The starting design was an 87-residue minibinder set against an amino acid-binding protein from Clostridia.

Target sequence: MNIKVLKDRYSICRLESEDMVPLWVDTKNFISITRTEDELSIVCIDKNIPNEIKSEKGWRVLKVEGPLDFSLIGILSEISGILAKEKISIFVVSTFDTDYILVKEENFEKSIKVLSDNNINII

Starting binder sequence: GDYVSALNFVRENDEDDKTSTASITLAAKKDENGEIETFSVKAAIPAGTNILEVEFPDSGTTLTFDLDKTSLDEIFDKLFEEAKKQQ

Folding the sequences together gives this model.
């Protein structure tokens, strides 16, 4: 199992469900947009985000990559369990193909170390 | 009724900007009892372009969007319009 570290810094933004996706949102890098009845949640590169936007800045993105074995079901559980033992808070974006796991910058080096110590290859 | 839309427009560029991927999951409420219908689509951004290509596997319908000229809200709306036709 490989984890690819995205090189940029990311923010998690909370907007109102009725809001349009703002023009300042970078669309040329990793982005995740989720709209529900309750909110518009945007994960985007930490760039040009107005100060008034309710956001949590300073996230690093860990992408789960192949090769994957027979048991795709347990991969997120394994990674989150390793990080939880170290009291590292995460935010997860799940897609059809994989999971993106966000950790705060202050926890990044510890996250990489503990994942490596548990035989997860960091690329 | 209630409307729930979840668009996970996930784009990743390689360090050299030659390869771009997109992952899109569409979800909408089917009825007022909260049942959610998820539509699977295939999405890609061909290397060297900023063109999002989306294919609905069940119908074979394809849509393309120039990401420099089309807002994400427009893309979202058009994808949900097409998803409704798949029902």
């Amino acid at each position: 199992m490989n984890i690819k570290v995205l090189k940029d810094r990311y923010s998690i933004c909370r907007l109102e469900s009725e809001d349009m996706v703002p023009l300042w949102v970078d669309t040329k890098n990793f982005i995740s947009i989720t709209r529900t009845e309750d909110e518009l949640s945007i994960v985007c590169i930490d760039k040009n985000i107005p100060n008034e936007i309710k956001s949590e800045k300073g996230w690093r993105v860990l992408k789960v990559e192949g090769p994957l074995d027979f048991s795709l079901i347990g991969i997120l559980s394994e990674i989150s369990g390793i990080l939880a033992k170290e009291k590292i808070s995460i935010f997860v974006v799940s897609t059809f193909d994989t999971d993106y796991i966000l950790v705060k910058e202050e926890n990044f080096e510890k996250s990489i170390k503990v994942l490596s110590d548990n035989n997860i290859n960091i690329i | 009724g209630d409307y729930v839309s979840a668009l996970n427009f996930v784009r990743e560029n390689d360090e050299d900007d030659k390869t771009s991927t997109a992952s899109i999951t569409l979800a909408a409420k089917k009825d007022e009892n909260g049942e959610i219908e998820t539509f699977s689509v295939k999405a890609a951004i061909p290397a060297g372009t900023n063109i999002l290509e989306v294919e609905f596997p069940d119908s074979g319908t394809t849509l393309t969007f120039d990401l420099d000229k089309t807002s994400l809200d427009e893309i979202f709306d058009k994808l949900f319009e097409e998803a409704k036709k798949q029902q």

All structures here were modelled, so every effect on binding is a prediction rather than a measurement.

The binder's first strand lay along the target's F30 to R35 stretch, joined to it by backbone hydrogen bonds. In the following loop, binder E12 and D14 met target lysines. From the binder's helix, L72 rested on target V21, T27 and I33, while D73 paired with target R35.

## Round 1: positions 12 and 73

The first variant combined E to Q at position 12 with D to L at position 73. E12 had formed salt bridges with target K4 and K63, and D73 with target R35. With both applied, predicted binding was greatly reduced, and no reliable pose emerged. Removing two acids from their positive partners was a plausible cause, though their effects could not be separated.

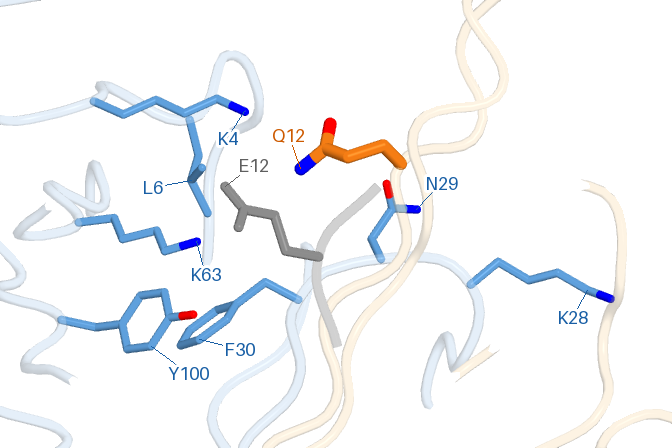
E to Q at position 12, overlaid on the parent's pose near target K4 and K63, with the old side chain gray, the new one orange and target residues blue. Throughout, dashed lines are the polar contacts of just the one model drawn; the text follows the consensus of the predictions, so the two can differ.

## Round 2: positions 2, 7 and 21

The substitutions were D to R at position 2, L to Y at position 7 and T to E at position 21. D2 had sat near the like-charged target E37, L7 had grazed target I33 and T34, and T21 had lacked a stable partner. Introducing all three raised the predicted affinity, and this variant became the parent, the base for further substitutions.

Y7 packed against target I33 and R35 and hydrogen-bonded to R35, including backbone to backbone. R2 and E21 made no lasting contacts. Better strand packing and relief of charge repulsion may both have helped.

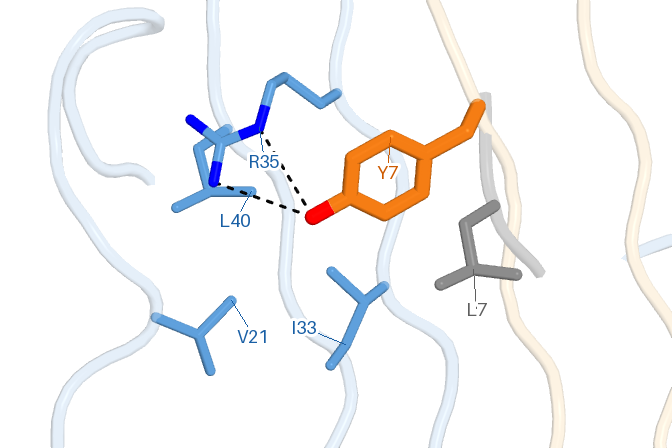
L to Y at position 7, with target V21, I33, R35 and L40.

## Round 3: position 67

L to M at position 67 altered a loop residue with no regular target contact. Relative to the parent, it made the modelled interaction stronger and was carried forward. Methionine found no partner either, so the contacts left the gain unexplained.

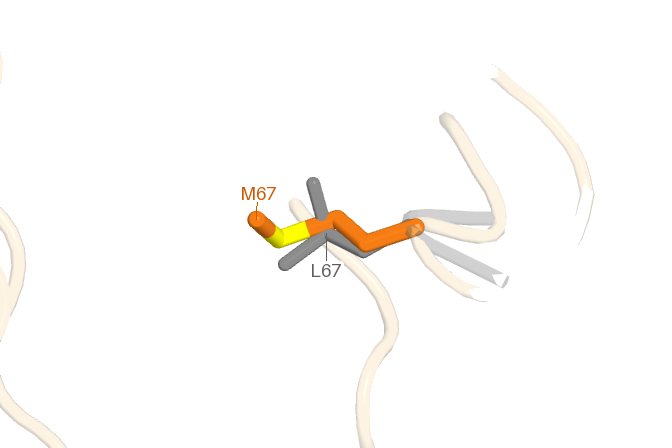
L to M at position 67, with no target residue near enough to draw.

## Round 4: position 68

D to H at position 68 replaced a loop acid paired with target K28. With it applied, expected binding fell sharply, and the binder could not be placed with confidence. Histidine, usually neutral, probably could not stand in for the carboxylate of that salt bridge.

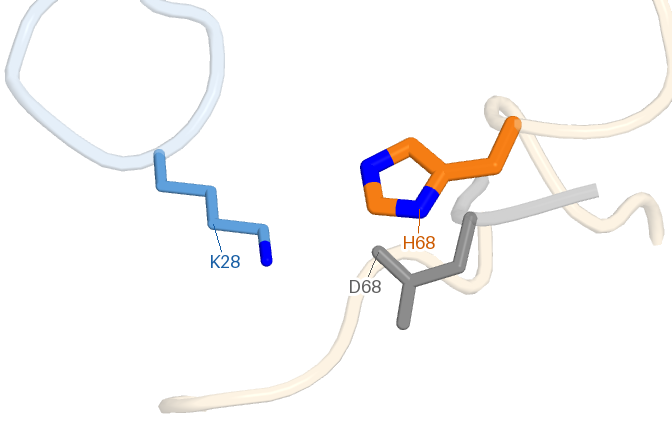
D to H at position 68, overlaid on the parent's pose beside target K28.

## Round 5: position 7

Y to S at position 7 exchanged the ring lying against target I33 and R35 for a small polar group. Introducing it lowered the predicted affinity greatly. Serine only brushed target I33 and T34, and the hydrogen bonds to R35 were gone. Tyrosine's bulk likely helped seat this part of the strand.

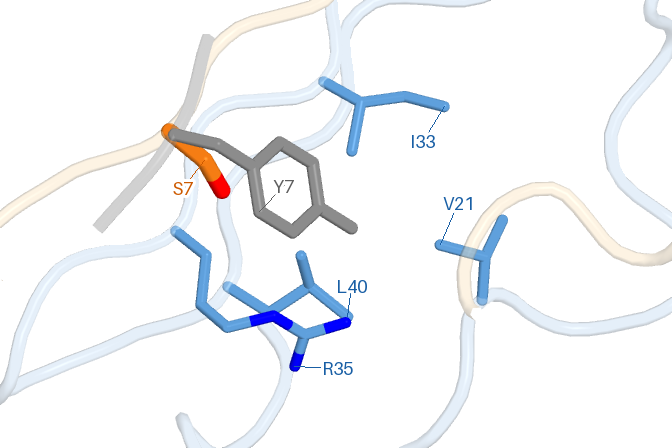
Y to S at position 7, with target V21, I33, R35 and L40.

## Round 6: position 21

E to Y at position 21 changed a second-strand residue that, in the current parent, formed a salt bridge with target K63. It made the computed interaction stronger, giving a new parent.

Y21 held no steady contact itself. However, binder V10 gained packing on target F30, and binder E12 traded its own bridge to target K63 for packing and a hydrogen bond with T95. The benefit may therefore have been indirect.

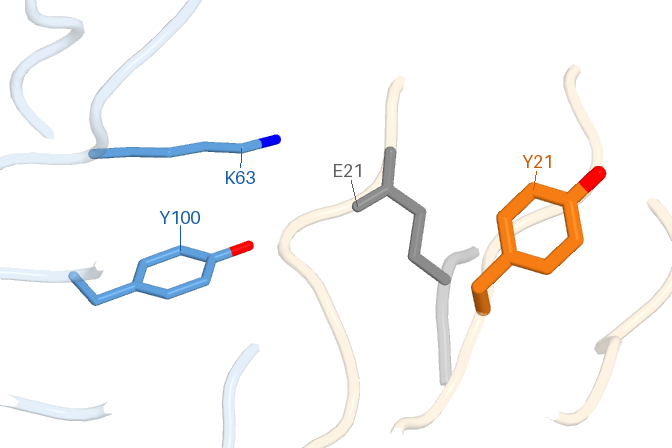
E to Y at position 21, with target K63 and Y100.

## Round 7: positions 7, 10 and 14

This round combined Y to T at position 7, V to Y at position 10 and D to V at position 14. Y7 had lain against target I33 and R35, V10 had nestled among target F30, S32, V93 and T95, and D14 no longer had a partner. With these applied, predicted binding was much reduced.

The pose shifted. T7 kept the backbone bond but lost the packing, Y10 retained only target T95, and V14 skimmed target K28. Too little bulk at position 7 and too much at 10 were both possible causes.

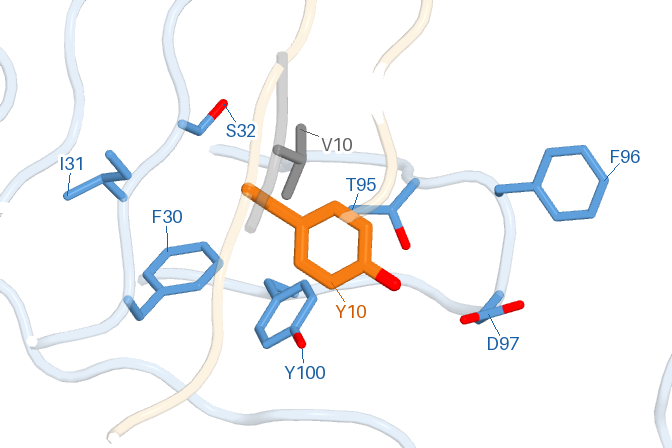
V to Y at position 10, with target F30, S32, T95 and Y100.

## Round 8: position 10

V to T at position 10 swapped a methyl for a hydroxyl amid target F30, S32, V93 and T95. Introducing it cut the computed affinity steeply. Threonine hydrogen-bonded to S32 but lost F30 and V93. Since the two side chains are nearly the same shape, the site seemed to value nonpolar packing above an added hydrogen bond.

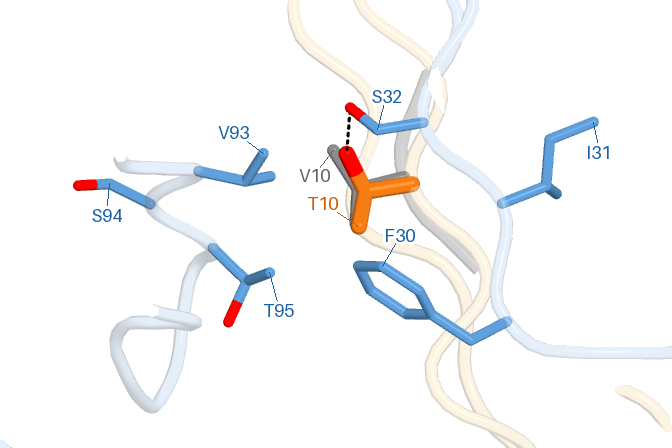
V to T at position 10, with target F30, S32, V93 and T95.

## Round 9: position 72

L to I at position 72 altered a helix residue that by now only lightly touched target V21, T27 and I33. Relative to the parent, the predicted interaction was about as strong, and the substitution was not kept. Isoleucine packed on V21 and I33, but binder N13 lost a backbone hydrogen bond to target K63, perhaps offsetting the gain.

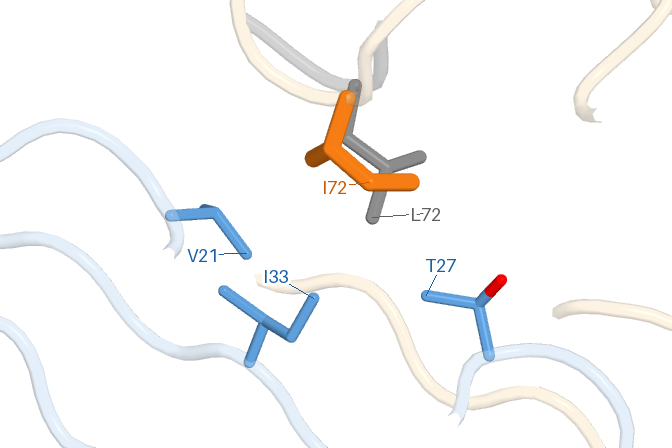
L to I at position 72, with target V21, T27 and I33.

## Round 10: positions 10 and 13

V to T at position 10, in the patch around target V93, came with N to Y at position 13. N13 had hydrogen-bonded to target K4, packed on L6 and Y100, and made backbone hydrogen bonds to K63 and Y100. With the pair applied, expected binding was far weaker, with no dependable pose. Threonine alone had already been costly, so the tyrosine's share remained unknown.

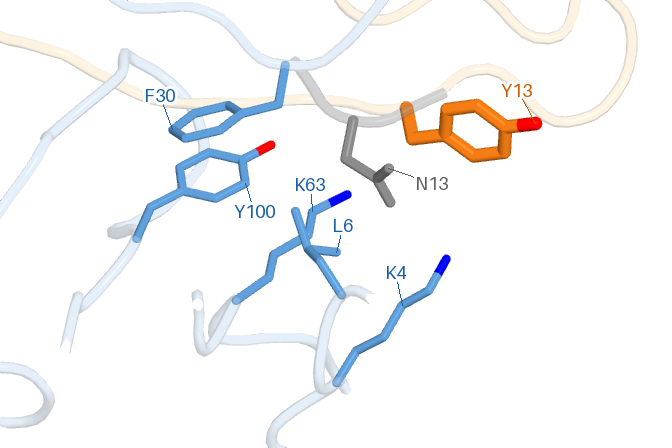
N to Y at position 13, overlaid on the parent's pose near target K4, L6, K63 and Y100.

## Round 11: position 6

A to V at position 6 enlarged a first-strand residue in faint contact with target R35 and T36. Introducing it lowered the predicted affinity. Valine packed on T36, but binder N13 lost its backbone bonds to the target and binder S23 its packing on target F96. The extra bulk may have nudged the binder out of place.

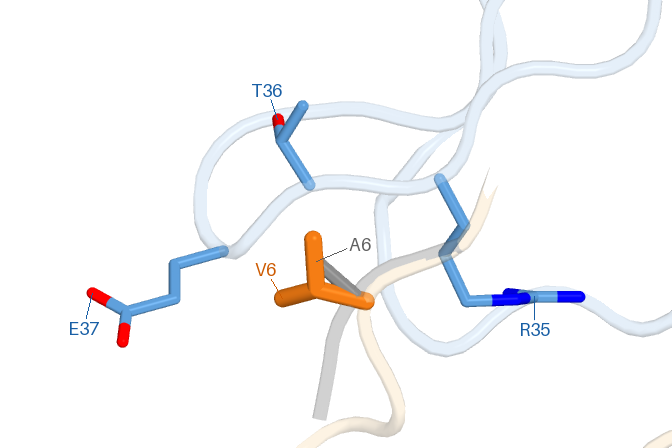
A to V at position 6, with target R35, T36 and E37.

## Round 12: positions 9, 11 and 14

The substitutions were F to H at position 9, R to Y at position 11 and D to Q at position 14. F9 had covered target I31 and I33, and R11 had engaged target T27 and K28. Both also paired with the target's backbone, whereas D14 was free. Relative to the parent, the modelled interaction was much weaker and the pose uncertain. Disturbed strand pairing was a reasonable explanation, but no single substitution could be blamed.

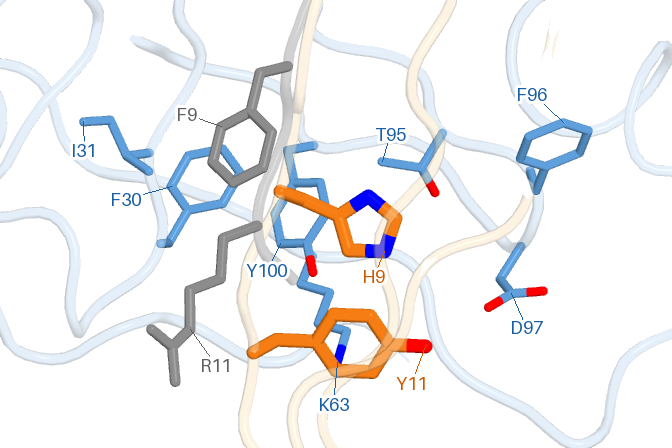
R to Y at position 11 and F to H at position 9, overlaid on the parent's pose near target F30, I31, T95 and Y100.

## Round 13: position 73

D to Y at position 73 replaced an acid that packed on target M20, hydrogen-bonded to the V21 backbone and bridged to R35. With it applied, predicted binding dropped heavily. Tyrosine kept only the M20 packing, suggesting that the carboxylate's polar contacts mattered most.

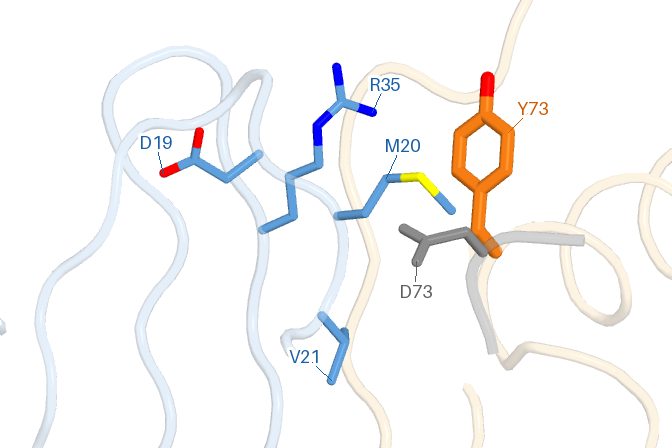
D to Y at position 73, with target D19, M20, V21 and R35.

## Round 14: position 73

D to I at position 73 put a branched hydrocarbon where aspartate had met target M20, V21 and R35. Introducing it lowered the expected affinity greatly. Isoleucine scarcely reached R35. Aromatic and aliphatic replacements had now fared alike, pointing to a need for the charge and hydrogen bonding of an acid.

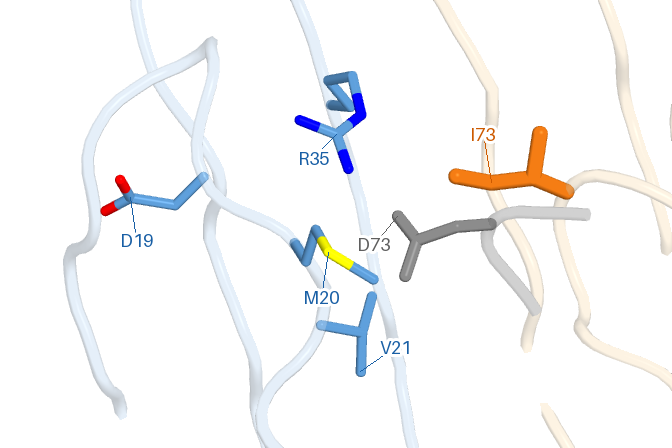
D to I at position 73, with target D19, M20, V21 and R35.

## Round 15: position 50

N to Q at position 50 lengthened a fourth-strand amide that rested on target K28. Relative to the parent, it made the computed interaction far weaker. Glutamine held no contact, the pose moved, and binder N8 and F9 lost contacts with target I33. The site apparently had little tolerance for one more methylene.

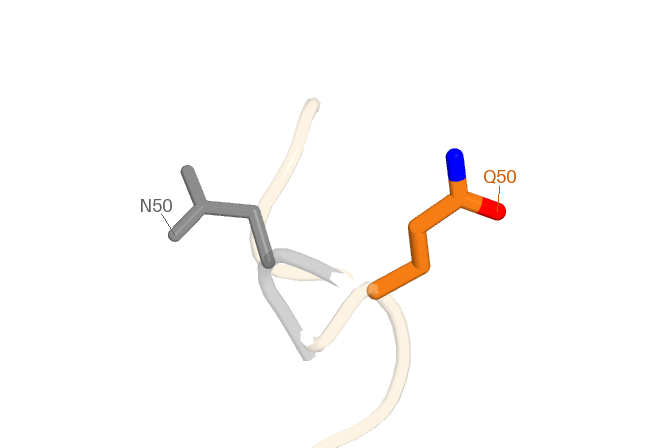
N to Q at position 50, with the parent overlaid on the new pose and no target residue near enough to draw.

## Round 16: positions 23 and 40

S to Q at position 23 came with S to Y at position 40. Both serines had touched target F96, and S23 had also bonded to its backbone and packed on target T95. With both applied, predicted binding was severely reduced.

Q23 kept T95 but exchanged F96 for a hydrogen bond to target D97, while Y40 stayed on F96. Binder E12 lost its hold on T95. One or both larger side chains may have crowded this target loop.

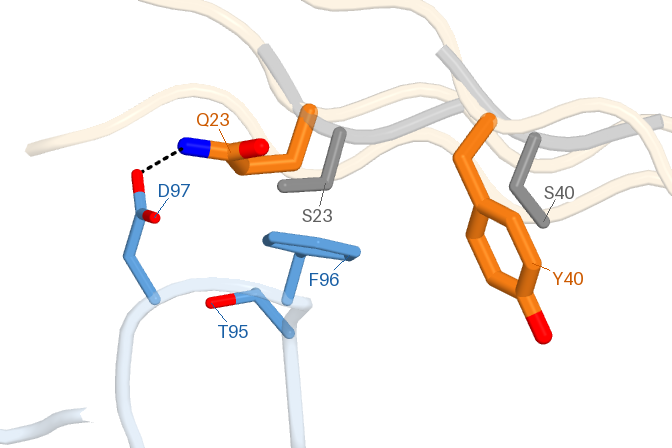
S to Q at position 23 and S to Y at position 40, with target T95, F96 and D97.

## Round 17: positions 36 and 72

I to Y at position 36 was combined with L to I at position 72. I36, on the third strand, had lacked a stable partner, and L72 had grazed target V21, T27 and I33. Introducing the pair raised the predicted affinity, and both were kept.

Y36 hydrogen-bonded to target E37, and I72 packed against all three of its neighbours. Because I72 alone had been neutral, the gain probably depended on Y36, by itself or together with the isoleucine.

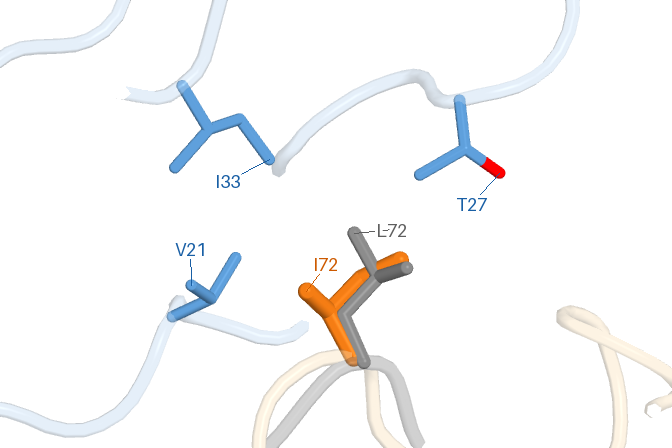
L to I at position 72, with target V21, T27 and I33.

## What the predictions favored

The best design came from round 17, with predicted binding far better than at the start. It carried R2, Y7, Y21, Y36, M67 and I72.

Final binder sequence: GRYVSAYNFVRENDEDDKTSYASITLAAKKDENGEYETFSVKAAIPAGTNILEVEFPDSGTTLTFDMDKTSIDEIFDKLFEEAKKQQ

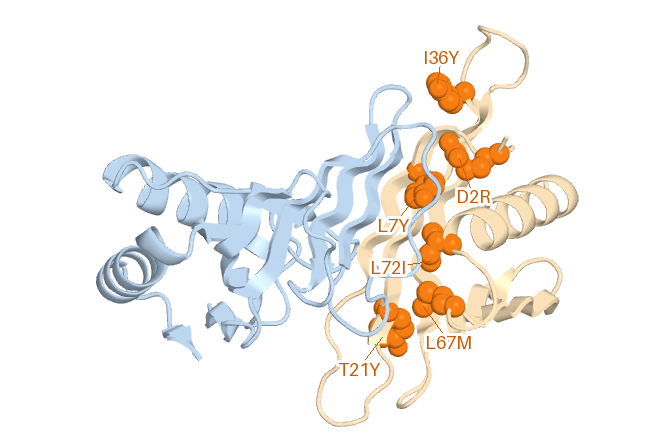
The whole final complex, with the target pale blue, the binder pale orange and side chains that differ from the start as orange spheres.

The predictions favored a binder strand paired with target I31 to R35, bearing a large aromatic at position 7 and a compact nonpolar residue at 10, with F9 and R11 retained alongside. They also favored acids at binder positions 68 and 73, facing target K28 and R35, and a short amide at 50. Small side chains at 23 and 40, a hydrogen-bonding tyrosine at 36 and isoleucine at 72 were supported only as pairs, while Y21 and M67 helped without steady target contact.

The changes to avoid were removing those acids, shrinking position 7, making position 10 polar, and adding bulk at 6, at 50, or at 23 and 40 together.